# Substitutions in a minibinder against a lineage-specific thermal regulator

Target, the lineage-specific thermal regulator protein from Euryarchaeota (possibly one domain of it): MPLERLKKKLTTEVLWIYILSLLSRKSMYAYEVKAEIEKNFSFAPARITSYIVLYNLEKGGYVTSEWEDSENGRPNRKYYIITDSGKKLLKEGKSFINLVVSKIG

Starting design, an 84-residue minibinder: MSFKEKLEKFIRRVLKFFGFDEKTIKKFEKKMEKVVNRFTRAVEKARAKVKSKKDEKDLEDLEEFYEFELFEALMRAIEAYRAQ

Modelled complex:
């Protein structure tokens, strides 16, 4: 119960840090984000939540998006790229988490 | 459920997330109707051509692609609504 609440608060409630972590490694399409979260971090966000967080991150200047022409007749796809501001936010978020853990002991 | 129904349900879920009332939700649903129909036709055309497991995976990717495109169109509509 307390541990389950902690897990929820540190995963779905702060999804932005996981998305920035993924985007710091490579650009990706919005529809790939849910699967990449599951693969790399072992939790499953709702797809709508992933889309809204990406939208808010872009509005805040933490990511940008570009169109990429698809090959073999697939539609053009929009992919997301972390910005310098997003990299700074990721670093600050990780530093805060490390500080909290170190203070708890 | 059909892809069209999935998109319609998706629209309502996004709008409920933003706290719109039922009257406003129906207004957005009507505004999005042409886009939903266009995306549905594209997916059903691709579905008719599925012959392999690879084609099935490609169709799933296409459905996810159009769901996200609908999300972006809906967000633009929401922003326009709030700006008036």
């Amino acid at each position: 119960m307390p541990l389950e609440r902690l897990k929820k608060k540190l995963t779905t409630e702060v999804l932005w840090i996981y998305i920035l972590s993924l985007l710091s490694r490579k650009s990706m399409y919005a529809y790939e984000v849910k699967a990449e979260i599951e693969k790399n971090f072992s939790f499953a966000p709702a797809r709508i939540t992933s889309y809204i967080v990406l939208y808010n991150l872009e509005k805040g200047g933490y990511v940008t998006s570009e169109w990429e022409d698809s090959e073999n007749g697939r539609p053009n796809r929009k992919y997301y790229i972390i910005t310098d501001s997003g990299k700074k936010l990721l670093k600050e978020g990780k530093s805060f988490i490390n500080l909290v853990v170190s203070k708890i002991g | 459920m059909s892809f069209k129904e999935k998109l319609e349900k998706f629209i309502r879920r996004v709008l409920k997330f933003f706290g719109f009332d039922e009257k406003t939700i129906k207004k957005f649903e009507k505004k999005m109707e042409k886009v939903v129909n266009r995306f549905t036709r594209a997916v059903e055309k691709a579905r008719a051509k599925v012959k392999s497991k690879k084609d099935e995976k490609d169709l799933e990717d296409l459905e996810e692609f159009y769901e996200f495109e609908l999300f972006e169109a809906l967000m633009r509509a929401i922003e326009a609504y709030r700006a008036q």

The target site has a helical face bearing I48, Y51, I52, L54 and Y55, with the charged residues R47, E58 and K59 at its ends and A30 and Y31 nearby. Strand residues W67, K78 and Y80, and a loop carrying N76 and R77, extend this surface. The starting binder meets the two isoleucines with helix 1 and lays helix 3 across the wider site.

All structures, and all gains, losses and ties in binding, are computed estimates rather than measurements. Each trial modifies the best design so far, called the incumbent, and is compared with it.

## Trial 1: M75->L

The M75->L variant is predicted to keep its affinity. On binder helix 3, methionine and leucine both rest against target Y55, and binder F18 also reaches that ring in the variant. Either hydrophobic side chain appears adequate, and the starting design remains the incumbent.

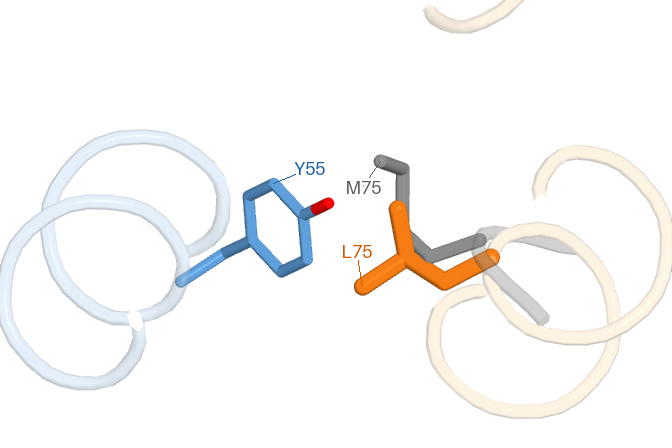
M75->L beside target Y55, with the old side chain in gray, the new one in orange and the target in blue. Here and below, any dashes link polar atoms that lie close in one sampled model; only those that persist from model to model count as bonds in the text.

## Trial 2: E67->I/F68->M

For E67->I/F68->M, the computed verdict is neutral. Isoleucine gives up the salt bridge to target R47 and the hydrogen bond to Y51, while methionine keeps target A30 and Y51 and exchanges Y80 for W67. Binder E64 picks up a hydrogen bond to target Y51, which may offset the losses. Neither substitution is kept.

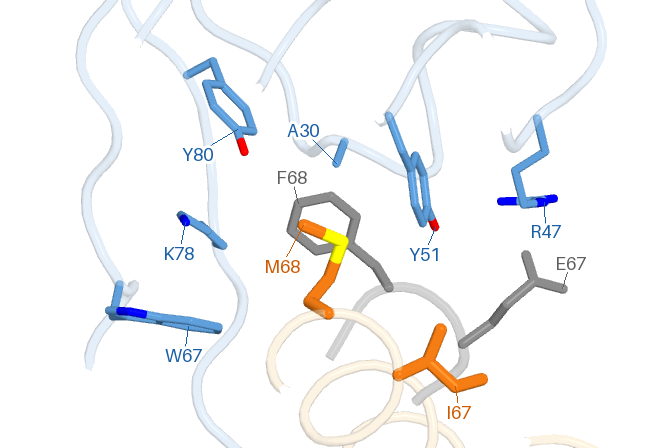
E67->I/F68->M with target A30, R47, Y51, W67, K78 and Y80.

## Trial 3: E69->D

All told, the E69->D variant is expected to bind more strongly. This helix 3 position only grazes the target, at W67 before and also at P75 and N76 afterward, so the benefit may be indirect. Binder Y66 and E72 gain packing against target P75 and W67, respectively, and binder F65 replaces E64 against target Y31. The variant becomes the incumbent.

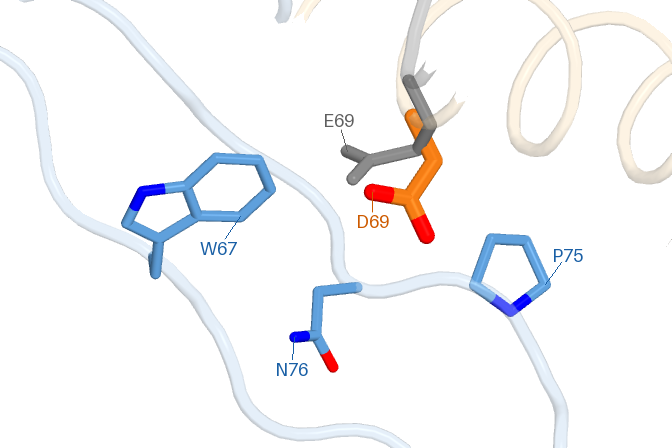
E69->D with target W67, P75 and N76.

## Trial 4: F17->W

Modelled in complex with the target, the F17->W variant seems no different as a binder. Both rings reach from helix 1 to target I52, so the larger indole finds no additional partner, and binder F68 loses contact with target Y80. The incumbent retains F17.

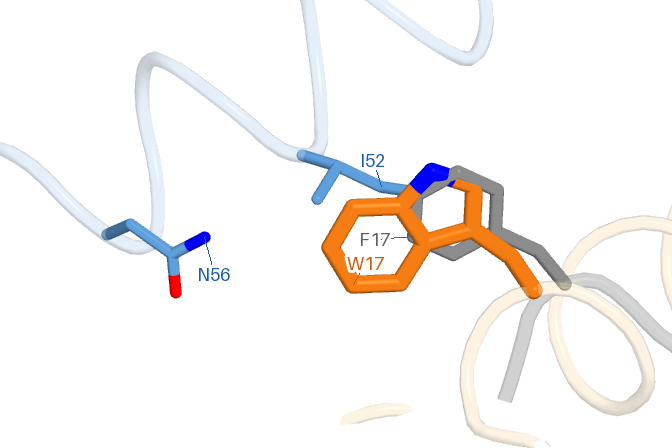
F17->W with target I52 and N56.

## Trial 5: F17->L

The predicted change in binding for F17->L is negligible. Leucine covers target I52 as phenylalanine does. Together with the tryptophan result, this suggests that hydrophobic side chains of several sizes serve here, with no need for a ring. The incumbent is unchanged.

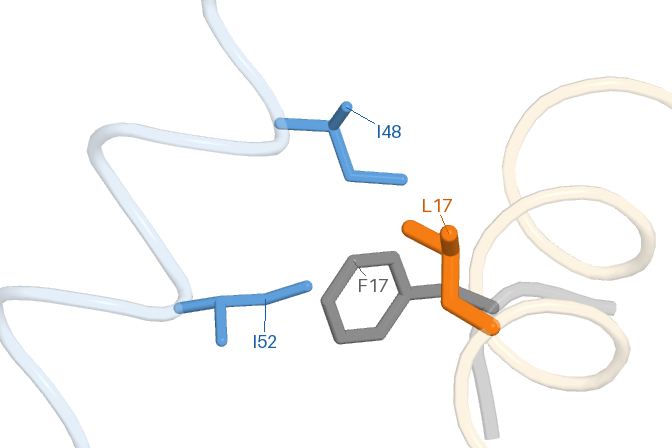
F17->L with target I48 and I52.

## Trial 6: E79->L

The E79->L variant is predicted to lose affinity. Near the end of helix 3, glutamate forms a hydrogen bond with target Y55 and a salt bridge with K59. Leucine can make neither and scarcely reaches Y55. It may be a poor fit for this polar edge, although the lost bonds need not be the cause. E79 stays.

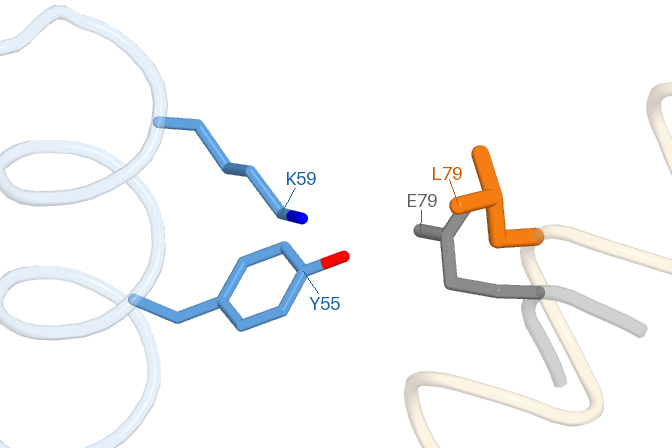
E79->L with target Y55 and K59.

## Trial 7: Y66->L

The computed verdict on Y66->L is a tie. The helix 3 tyrosine lies against P75 in the target loop, which leucine only brushes. Other contacts are traded: binder F18 gains target I52, for example, while binder F68 loses target K78. The ring's contact with proline appears dispensable, but the substitution is not adopted.

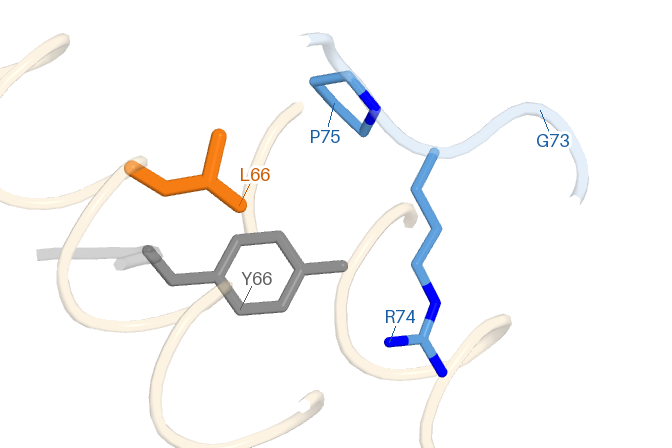
Y66->L with target G73, R74 and P75.

## Trial 8: V14->F

Overall, the V14->F variant is expected to bind more weakly. Valine on helix 1 touches target I48, and phenylalanine adds I52. On helix 3, however, binder F65, F68 and E72 lose their packing against target P75, K78 and W67, respectively. Extra bulk on one helix may disturb the seating of the other, and V14 is retained.

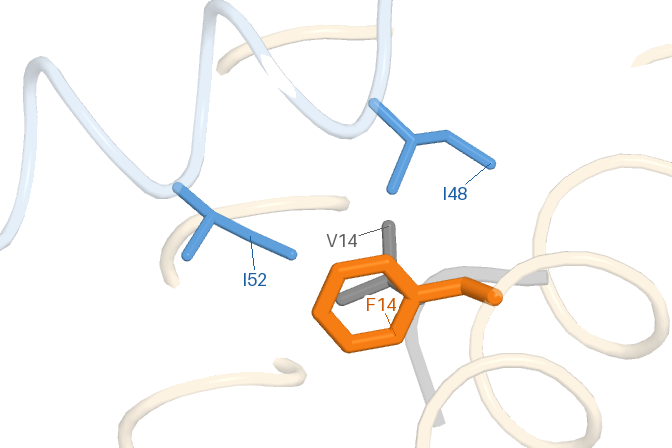
V14->F with target I48 and I52.

## Trial 9: E72->K

In the modelled complex, the E72->K variant appears to be a stronger binder. The helix 3 glutamate lies against target W67 and pairs with K78. Lysine instead lies along target Y55, forms a salt bridge with E58 and donates a hydrogen bond to Y80, despite the nearby positive charge of K78.

The pose also shifts, bringing binder F17 and F18 onto target I48 and I52 and drawing binder F65 and Y66 off target P75. Both the new polar contacts and the new seating may contribute. K72 joins D69 in the incumbent.

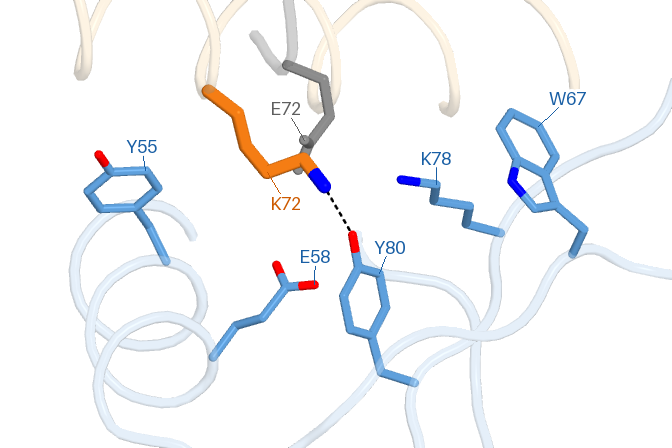
E72->K with target Y55, E58, W67, K78 and Y80.

## Trial 10: K72->Y

For K72->Y, the predicted change in binding is a decrease. Tyrosine preserves the packing against target Y55 and adds a hydrogen bond to K78, but lacks the links to E58 and Y80. The lysine amine seems better suited to these polar neighbours than a bulky phenol, and K72 stays.

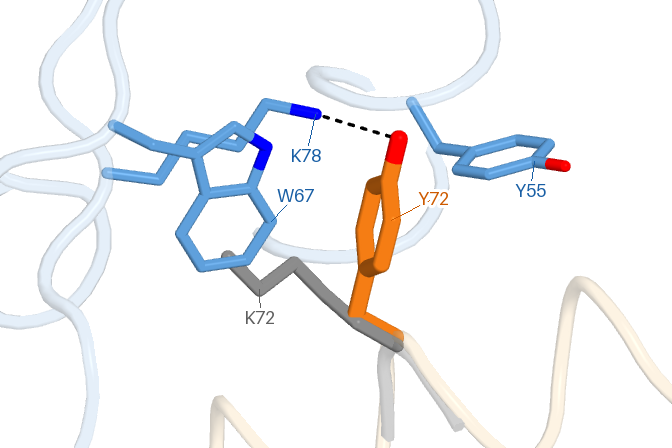
K72->Y with target Y55, W67 and K78, the old binder superimposed on the new pose.

## Trial 11: F71->K

The F71->K variant suffers a large loss of predicted affinity and is set aside. F71 projects from helix 3 onto target Y51 and I52. The variant cannot be placed reliably on the target, so its contacts are unknown. A plausible cause is the cost of replacing a ring with a charge in the hydrophobic middle of the interface.

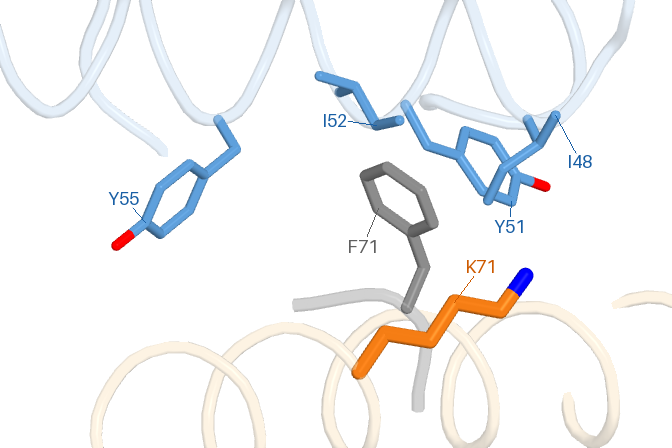
F71->K with target I48, Y51, I52 and Y55.

## Trial 12: A46->F/F68->M

For A46->F/F68->M, the computed verdict is a loss. Alanine on helix 2 has no consistent partner on the target, whereas phenylalanine reaches loop residues G73, R74 and P75. Methionine at binder position 68 holds target A30 and Y51 but releases L54 and Y80. The added loop contacts may not repay that lost packing, though the two effects are not separated. Neither substitution is kept.

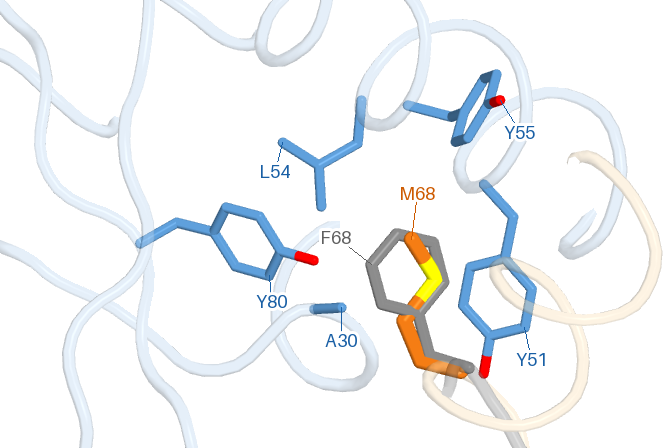
F68->M with target A30, Y51, L54, Y55 and Y80.

## Trial 13: K54->W/F68->L

Taken together, K54->W/F68->L is expected to weaken binding greatly. Tryptophan, early in helix 3, removes a positive charge near target R74, covers G73, R74 and P75, and hydrogen-bonds to the G73 backbone. Leucine keeps target A30, Y51 and Y80 but loses L54. Binder F65 and K72 also come away from target R77 and Y55, respectively.

New loop contacts again accompany thinner packing elsewhere, although neither substitution can be blamed alone. The incumbent stands.

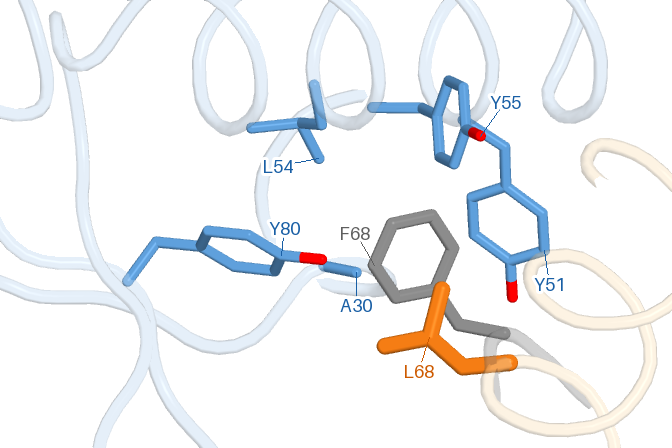
F68->L with target A30, Y51, L54, Y55 and Y80.

## Trial 14: K72->M

Modelled against the target, the K72->M variant looks like a weaker binder. Methionine has much of lysine's reach and still meets target Y55, but makes no polar bonds to E58 or Y80. As with tyrosine, this suggests that packing alone cannot replace the amine. K72 is retained.

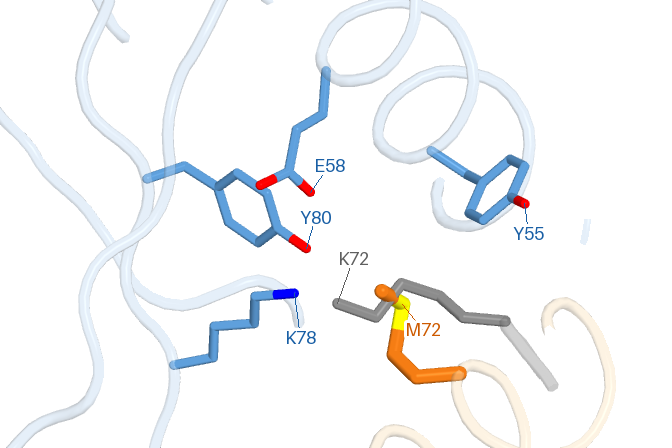
K72->M with target Y55, E58, K78 and Y80.

## Trial 15: E64->L/F68->Y

The predicted effect of E64->L/F68->Y on binding is an increase. Leucine on helix 3 takes over the glutamate's contact with target Y31, offering the ring a nonpolar surface. Tyrosine keeps the phenylalanine's contacts with target A30, Y51, L54 and Y80 and adds a hydrogen bond to the backbone of Y55. Either change could supply the benefit, and both enter the incumbent.

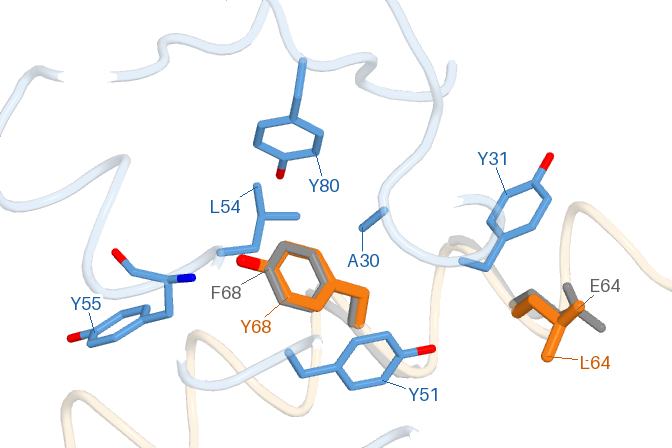
E64->L/F68->Y with target A30, Y31, Y51, L54, Y55 and Y80.

## Trial 16: R76->Y

The R76->Y variant keeps about the same predicted affinity. Tyrosine on helix 3 settles against target Y55, which arginine only skims. Meanwhile binder K72 loses its hydrogen bond to target Y80, and binder D58 its salt bridge to target R74. These changes may cancel, and R76 stays.

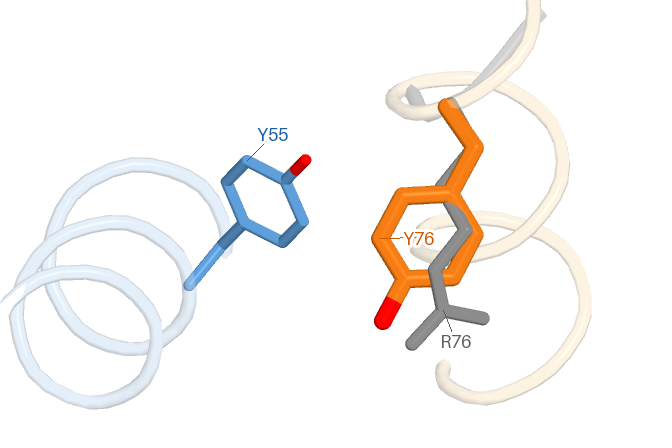
R76->Y with target Y55.

## Trial 17: D69->E

The computed verdict on D69->E is a gain. Aspartate has no persistent target contact in this incumbent, and the restored glutamate only just reaches target K78 and Y80. Binder K54 is no longer close to the like charge of target R74, but binder K72 loses its salt bridge to target E58.

These contacts do not clearly explain the result. The contrast with trial 3 suggests that the preference here depends on the neighbouring binder positions 64, 68 and 72, which have since changed. E69 is carried forward.

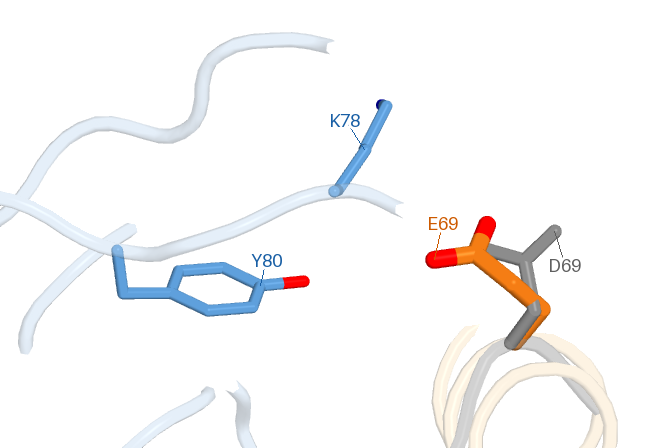
D69->E with target K78 and Y80.

## Trial 18: E79->V

On balance, the E79->V variant is expected to bind no differently. Valine forfeits the hydrogen bond to target Y55 and the salt bridge to K59, with no lasting contact in their place. Those bonds thus appear dispensable in this incumbent, and the contacts do not explain why leucine fares worse in the earlier one. E79 remains.

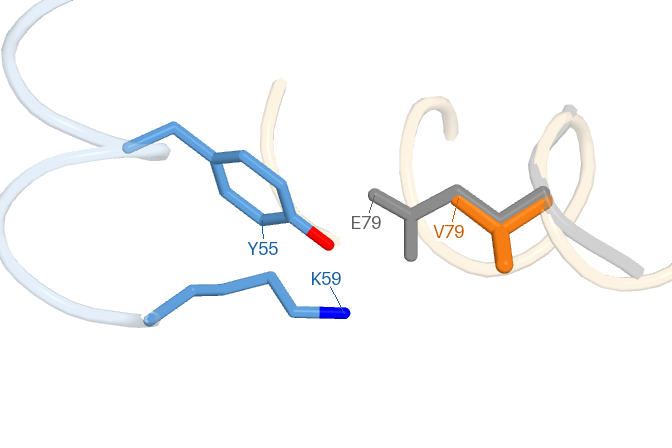
E79->V with target Y55 and K59.

## The final design: E64->L/F68->Y/E72->K

The best design overall is the incumbent from trial 17: MSFKEKLEKFIRRVLKFFGFDEKTIKKFEKKMEKVVNRFTRAVEKARAKVKSKKDEKDLEDLELFYEYELFKALMRAIEAYRAQ

It differs from the start by E64->L/F68->Y/E72->K, position 69 having returned to glutamate. It is predicted to bind far better than the starting design, and its interface is modelled with confidence.

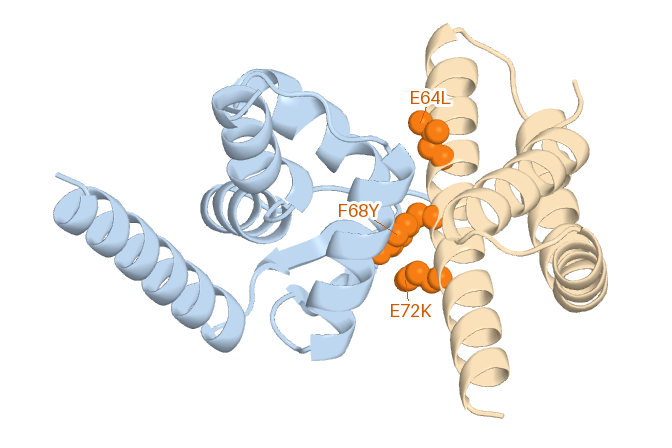
The whole final complex, with the target in pale blue, the binder in pale orange and the side chains that differ from the start as orange spheres.

## What this target wants from a binder

The predictions favor an aromatic centre on binder helix 3. F71 covers target Y51 and I52, while Y68 spans target A30, Y51, L54 and Y80 and hydrogen-bonds to the Y55 backbone. That tyrosine is favored in combination with leucine at position 64, against target Y31. At position 72, lysine is preferred to glutamate, tyrosine and methionine, probably because it both lies along target Y55 and offers an amine to polar neighbours such as Y80. Its salt bridge to target E58 is absent from the best design.

Helix 1 supplies hydrophobic cover for target I48 and I52 through V14, F17 and F18. Position 14 does better with valine than with phenylalanine, whereas position 17 accepts leucine, phenylalanine or tryptophan. The models also tolerate the alternatives tried at binder positions 66, 75 and 76. Glutamate is unsurpassed at position 79, though valine matches it, and the better acid at position 69 depends on context.

The predictions argue most clearly against lysine in place of F71. They also disfavor leucine at position 79, and designs that trade the ring at position 68 for an aliphatic side chain while adding a large aromatic against the target's G73 to P75 loop.